Client: How does a binder grip a surface crowded with both positive and negative charges? My target is an XRE-family helix-turn-helix transcriptional regulator from Neobacillus, and my binder is a nanobody.

Target: MTEAKKDTYIGTGLRRLRKERGWTQEELAGKSKLEPRTIQKLESNENTPTLNTICSLAESFEMEHWEFLKNIKDEMVYRYAEKKHPKS

Starting nanobody: QVQLQESGGGLVQAGESLRLSCAASGGTLSNYILGWFRQAPGKEREFVASILWSGGSTYAMDFVKGRFTISRDNSKNTLYLQMNSLKPEDTAVYYCAAVDIYDTDDSAELYSYWGQGTQVTVSS

Modelled complex:
């Protein structure tokens, strides 16, 4: 078994849910009380979300966080992080 | 690659109903969201309603909830918008549009494919 940590990304599912509602990224940012750049990085799979971010996004879609995660589960992207990657 | 053509627009009286159709061709829709947008003269194009093609889940804006219903017929590759209780403020060109939910093309803002539009005019 490897010891490498797996980063989890939500961008594909987040983009789908936003587009289903006809929202721009700026509109989603406003509804979730996140910065537009945060939405951009989440949707491009550049950042992993915190639990608080997931809860804020879920509220924007009128979902509980477990419903949000269940909705997008098949669209999540997983990548290994290097075990010795130093903090910046 | 997806081609969209709207029909069913026209002139109606306030309170009447109209059904718009959008024929889709040129590809498989299974990974697509299809939707209706509208644009009144001098205003920005605005989202009206959408349907996730494979699962059939729908979303509609509050300003049309209870009055407009989006639906589809998979066998005909056709999207519909049933518009009831029409008001003069619903007057606009209505556009059918589509987006592949898994395509990460960096050029797409909202939807990637658009029809030419159909005029709906509601007189008081």
């Amino acid at each position: 078994m490897t010891e490498a940590k797996k980063d989890t990304y939500i961008g594909t599912g987040l983009r789908r849910l936003r587009k289903e509602r006809g929202w721009t990224q700026e509109e989603l940012a406003g509804k979730s009380k996140l910065e537009p750049r945060t939405i951009q990085k989440l949707e491009s799979n550049e950042n992993t979300p915190t639990l608080n971010t997931i809860c804020s996004l879920a509220e924007s879609f009128e979902m509980e966080h477990w419903e949000f995660l269940k909705n997008i589960k098949d669209e999540m992207v997983y990548r290994y992080a290097e075990k010795k990657h130093p903090k910046s | 690659q997806v081609q969209l053509q709207e029909s069913g627009g026209g002139l109606v009286q306030a309170g009447e109903s109209l059904r718009l159709s959008c024929a889709a061709s040129g590809g498989t829709l299974s990974n697509y969201i299809l939707g209706w947008f509208r644009q009144a003269p001098g205003k920005e194009r605005e989202f009206v309603a959408s349907i996730l093609w494979s699962g059939g889940s729908t979303y509609a804006m509050d300003f049309v909830k209870g009055r407009f219903t989006i639906s589809r017929d998979n066998s005909k590759n056709t999207l519909y918008l049933q518009m009831n209780s029409l008001k003069p403020e619903d007057t606009a060109v209505y556009y059918c549009a589509a987006v592949d939910i898994y395509d990460t093309d960096d050029s797409a803002e909202l939807y990637s494919y658009w029809g030419q539009g159909t005029q709906v005019t509601v007189s008081s």

Consultant: It has to accommodate those charges while finding carbon to pack against and backbone to hydrogen bond with. Initially, nanobody I33, V99 and I101 lie against the target's helical stretch from R16 to E20, while S50 and Y111 hydrogen bond to its backbone. Numbering is sequential along each chain, without an antibody scheme. Every structure here, and every verdict on binding, is computed rather than measured. Each candidate is compared with the reference, the best design so far.

Client: What about G to R at position 55 with I to V at position 101?

Consultant: That candidate ranks higher and becomes the reference. In CDR2, G55 has no steady contact, whereas arginine forms a salt bridge with target E75 and a hydrogen bond to the backbone of N71, despite the like charge of R16 nearby. In CDR3, valine packs on target R16 as isoleucine does. The arginine looks the likelier cause, but neither swap is isolated.

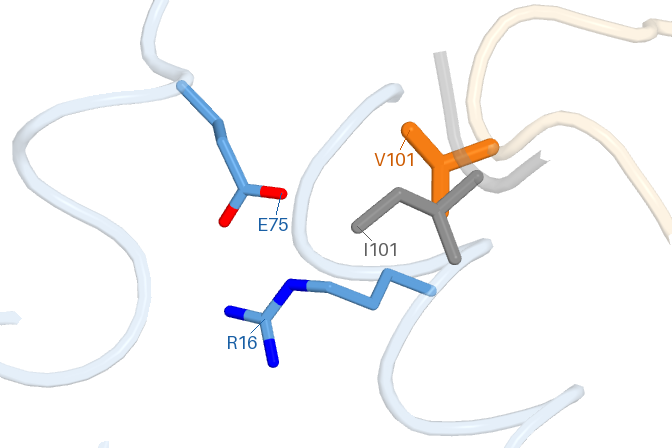
I to V at position 101 with target R16 and E75, showing the old side chain gray, the new orange and target residues blue. In every panel, a dashed line is a polar contact in that particular model; the description keeps to bonds found in a majority of the models.

Client: And S to V at position 50 with Y to L at position 102?

Consultant: It ranks far lower, with no reliable binding pose. In the reference, CDR2's S50 hydrogen bonds to the backbone of target E20, and CDR3's Y102 rests on T12. Valine lacks the hydroxyl for that bond, a plausible cost, though the leucine may contribute.

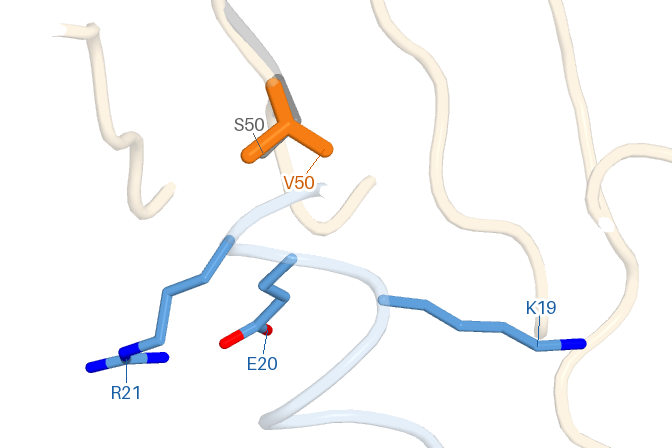
S to V at position 50, laid onto the earlier pose, with target K19, E20 and R21.

Client: How does E to T at position 109 fare?

Consultant: The ranking is about the same, so the reference stands. Neither side chain at this CDR3 position holds a steady target contact. A backbone hydrogen bond appears between nanobody D100 and target K19, without evident benefit.

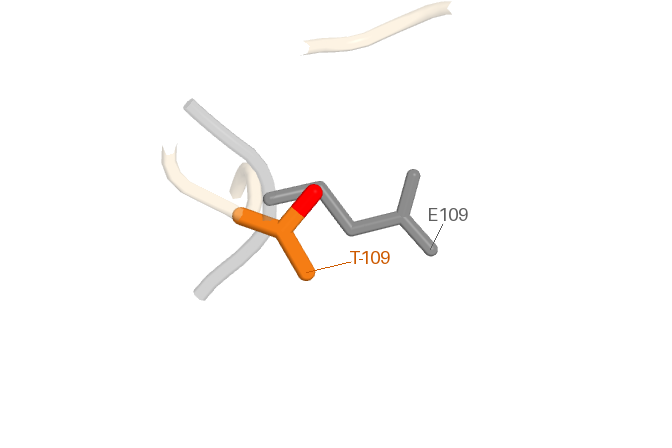
E to T at position 109, with no target residue close enough to draw.

Client: Take Y to S at position 102 with L to P at position 110.

Consultant: This CDR3 pair ranks higher, and both swaps carry forward. Serine gives up the packing on target T12 and only grazes R15 and K19. Proline keeps leucine's contacts with target G22 and T24 but loses W23. Nanobody D100 gains a backbone hydrogen bond to K19, while D106 loses its salt bridge to R18 and its hold on Q25. The contacts don't readily explain the gain; perhaps proline stiffens the loop helpfully.

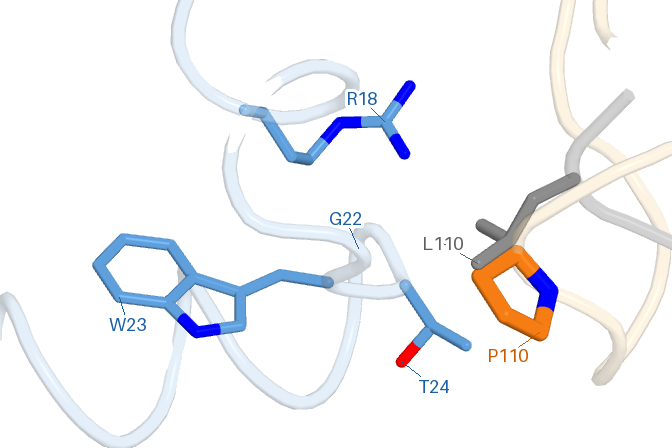
L to P at position 110, with target R18, G22, W23 and T24.

Client: What happens with I to P at position 33?

Consultant: The candidate ranks far lower, and no dependable pose emerges. I33, in CDR1, packs on target K19 and E20, whose charged tips sit on carbon stems. Proline probably covers these less well and may distort the nanobody's backbone.

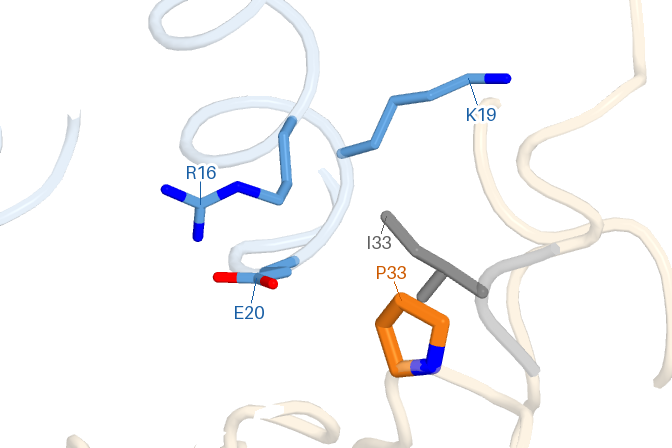
I to P at position 33, with target R16, K19 and E20.

Client: And Y to H at position 59?

Consultant: It ranks about level, and the reference keeps its tyrosine. Both rings pack on target R21, suggesting that either flat side chain serves at this CDR2 position.

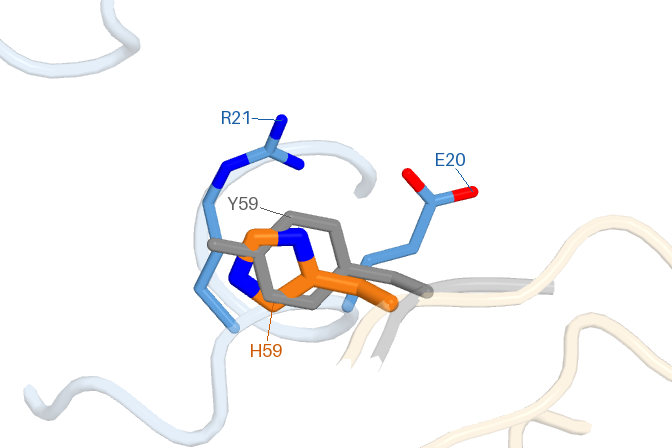
Y to H at position 59, with target E20 and R21.

Client: Consider S to F at position 102 with P to L at position 110.

Consultant: Together they rank lower and are dropped. Phenylalanine reaches target T12, which serine misses, and leucine touches G22 and T24 as proline does. The salt bridge from nanobody D106 to target R18 returns, but D100's backbone bond to K19 goes. This resembles the earlier tyrosine and leucine arrangement, supporting serine and proline as a pair without separating their effects.

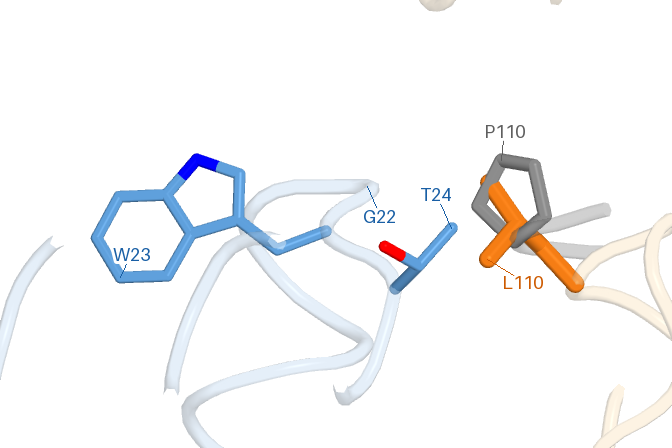
P to L at position 110, with target G22, W23 and T24.

Client: What does N to D at position 31 do?

Consultant: It ranks higher, giving a new reference. The CDR1 asparagine has no steady partner, while the similarly sized, negative aspartate forms a salt bridge with target R79. Nanobody R55 also pairs with target E75 and packs on Y78, though it nears R79's like charge. Matching charges along this helix probably explains the gain.

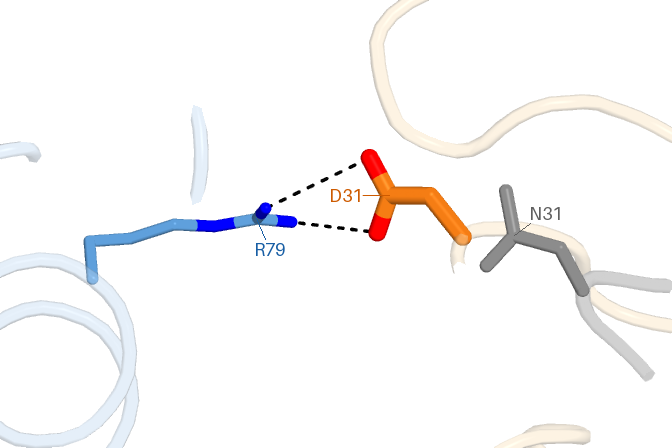
N to D at position 31, with target R79.

Client: How about E to L at position 109 with Y to E at position 111?

Consultant: That ranks far lower and yields no trustworthy pose. In the reference's CDR3, E109 merely brushes target T24, while Y111 hydrogen bonds to the backbone of K19. Since position 109 tolerates threonine, losing the tyrosine is the stronger suspect, though leucine isn't cleared.

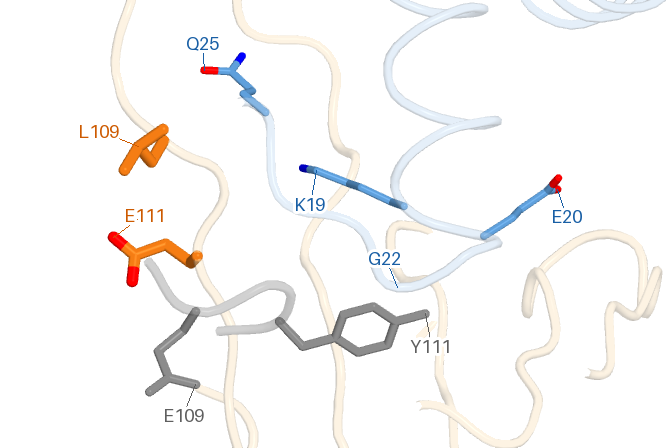
Y to E at position 111 and E to L at position 109, laid onto the earlier pose, with target K19, E20, G22 and Q25.

Client: And V to Y at position 101?

Consultant: Tyrosine ranks higher and joins the reference. Valine packs only on target R16; tyrosine packs on T12, R16 and E75, hydrogen bonds to E75 and R79, and makes a backbone hydrogen bond with R15. Its ring and polar tip seem suited to spanning the two helices. Nanobody I33 also gains packing on R16, although D100 and D103 lose backbone bonds to K19, and D31 nears the like charge of target E82.

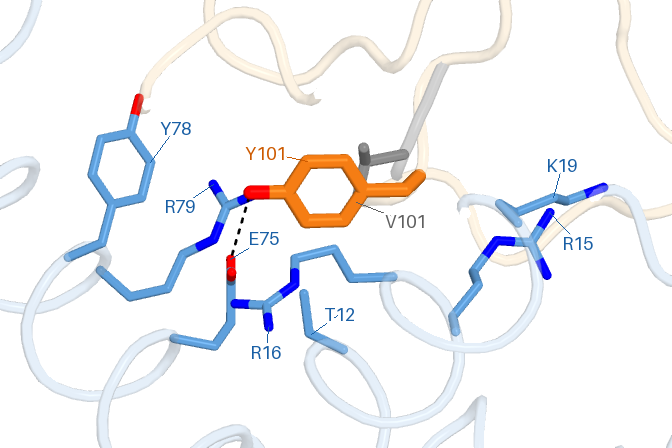
V to Y at position 101, with target T12, R15, R16, K19, E75, Y78 and R79.

Client: What of S to T at position 57?

Consultant: It ranks lower, so serine stays. Either CDR2 residue only skims target E20, but nanobody D31 loses its salt bridge to R79, and R55 its packing on Y78. The added methyl may nudge the loops, though the local contacts don't show how.

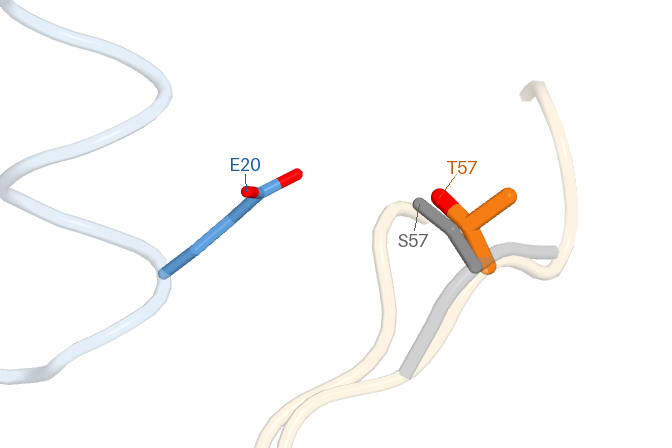
S to T at position 57, with target E20.

Client: Suppose we make D to H at position 106.

Consultant: The candidate ranks far lower. CDR3's aspartate packs on target Q25, whereas histidine just grazes Q40. Again the nanobody loses the D31 bridge to target R79 and the R55 packing on Y78. A small acidic residue may help this loop hold the whole nanobody in position.

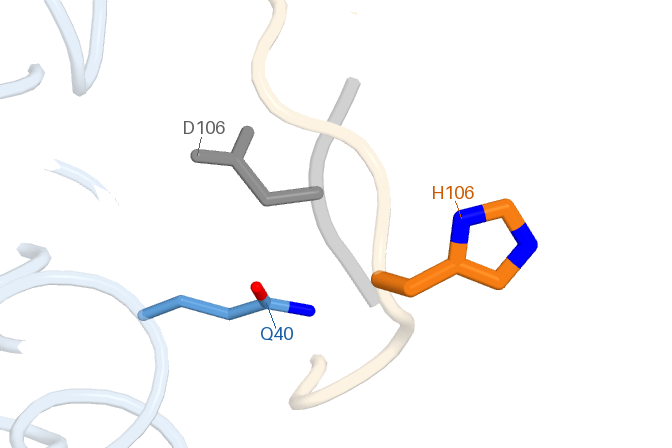
D to H at position 106, the old binder laid onto the new pose, with target Q40.

Client: And S to T at position 54 with Y to V at position 111?

Consultant: Far lower is where that ranks, without a credible pose. In the reference, CDR2's S54 packs on target Y78, and Y111 both packs on K19 and bonds to its backbone. Valine has neither the reach nor the hydroxyl. Both candidates replacing Y111 lose the pose, which implicates it, but each carries another swap.

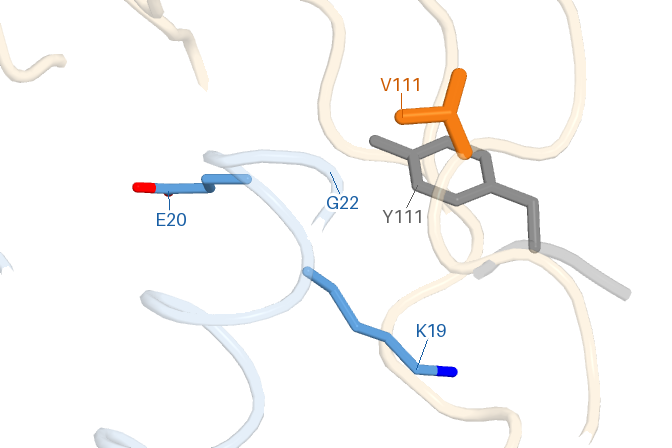
Y to V at position 111, with target K19, E20 and G22.

Client: What about S to H at position 57 with Y to G at position 101?

Consultant: This pair ranks far lower. Histidine, like serine, hardly meets target E20. Glycine forfeits tyrosine's packing and hydrogen bonds, only brushing target R15 and K19, and nanobody I33 loses R16. The missing ring probably dominates, although position 57 is also sensitive.

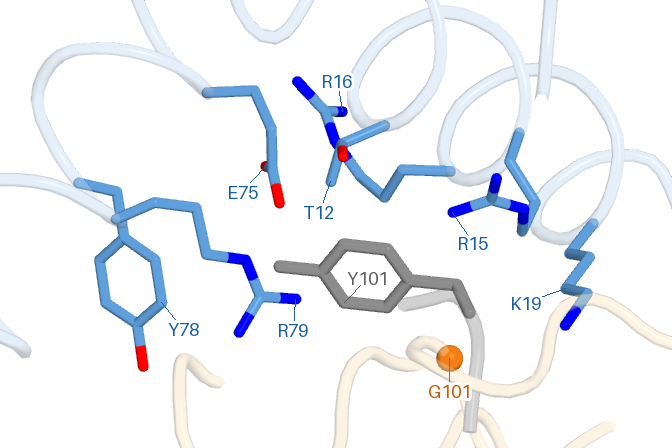
Y to G at position 101, with target T12, R15, R16, K19, E75, Y78 and R79.

Client: How do L to F at position 52 and V to L at position 99 fare together?

Consultant: They rank far lower. Position 52 in CDR2 still packs on target R16, and position 99 in CDR3 on K19, but the pose shifts. Nanobody F47 and Y59 gain contacts, while D31 loses target R79 and I33 loses R16. Extra bulk at either position may push the nanobody out of register.

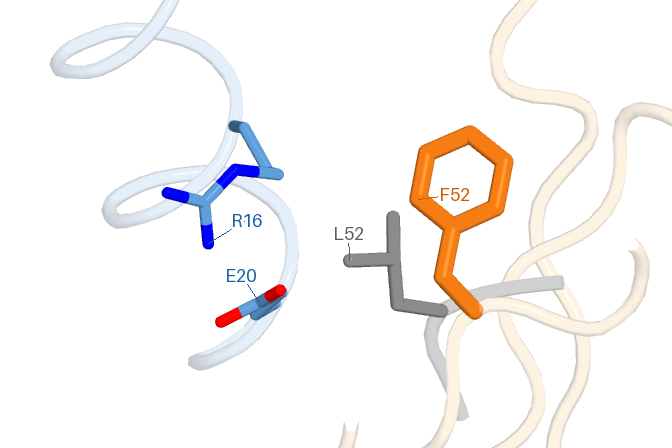
L to F at position 52, with target R16 and E20.

Client: And Y to W at position 101?

Consultant: Tryptophan ranks far lower. It keeps the packing on target T12, R16 and E75 and the backbone bond with R15, but loses the hydrogen bonds to E75 and R79. Nanobody D31's bridge to R79 disappears too. Ring packing alone seems insufficient; tyrosine's hydroxyl and narrower shape probably matter.

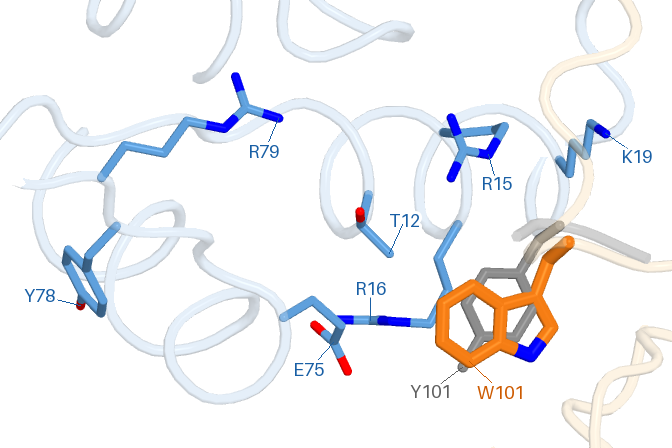
Y to W at position 101, with target T12, R15, R16, K19, E75, Y78 and R79.

Client: Which design is best overall?

Consultant: The reference carrying D31, R55, Y101, S102 and P110. It ranks far higher than the start, with a confidently predicted interface.

Final nanobody: QVQLQESGGGLVQAGESLRLSCAASGGTLSDYILGWFRQAPGKEREFVASILWSRGSTYAMDFVKGRFTISRDNSKNTLYLQMNSLKPEDTAVYYCAAVDYSDTDDSAEPYSYWGQGTQVTVSS

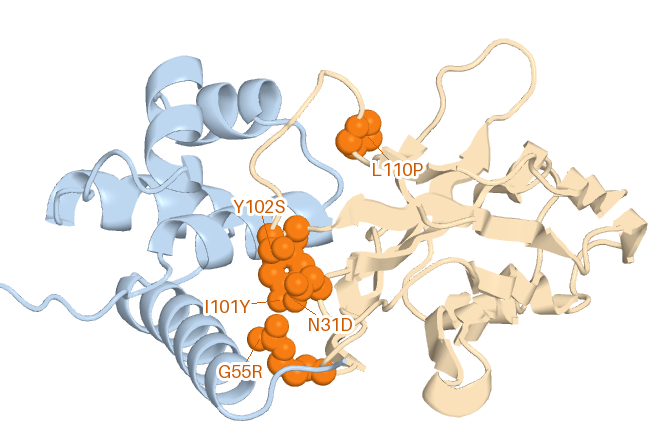
The final complex, target pale blue and nanobody pale orange, with side chains that differ from the start as orange spheres.

Client: So what does this target want from a binder?

Consultant: The predictions favor nonpolar cover for the stems of target R16, K19 and E20, from moderately sized nanobody I33, L52 and V99. They favor keeping the hydroxyls of S50 and Y111 for the backbone of target E20 and K19, and a ring at position 59 against R21.

Along the other helix, they favor an acid at nanobody position 31 for target R79, arginine at 55 for E75, and tyrosine at 101 bonding to both. S102 with P110 is preferred as a pair, along with S57 and D106.

They disfavor proline at 33, tryptophan at 101, threonine at 57 and histidine at 106. On less direct evidence from paired swaps, they also argue against enlarging 52 and 99 together, stripping the side chain from 101, or replacing S50 or Y111.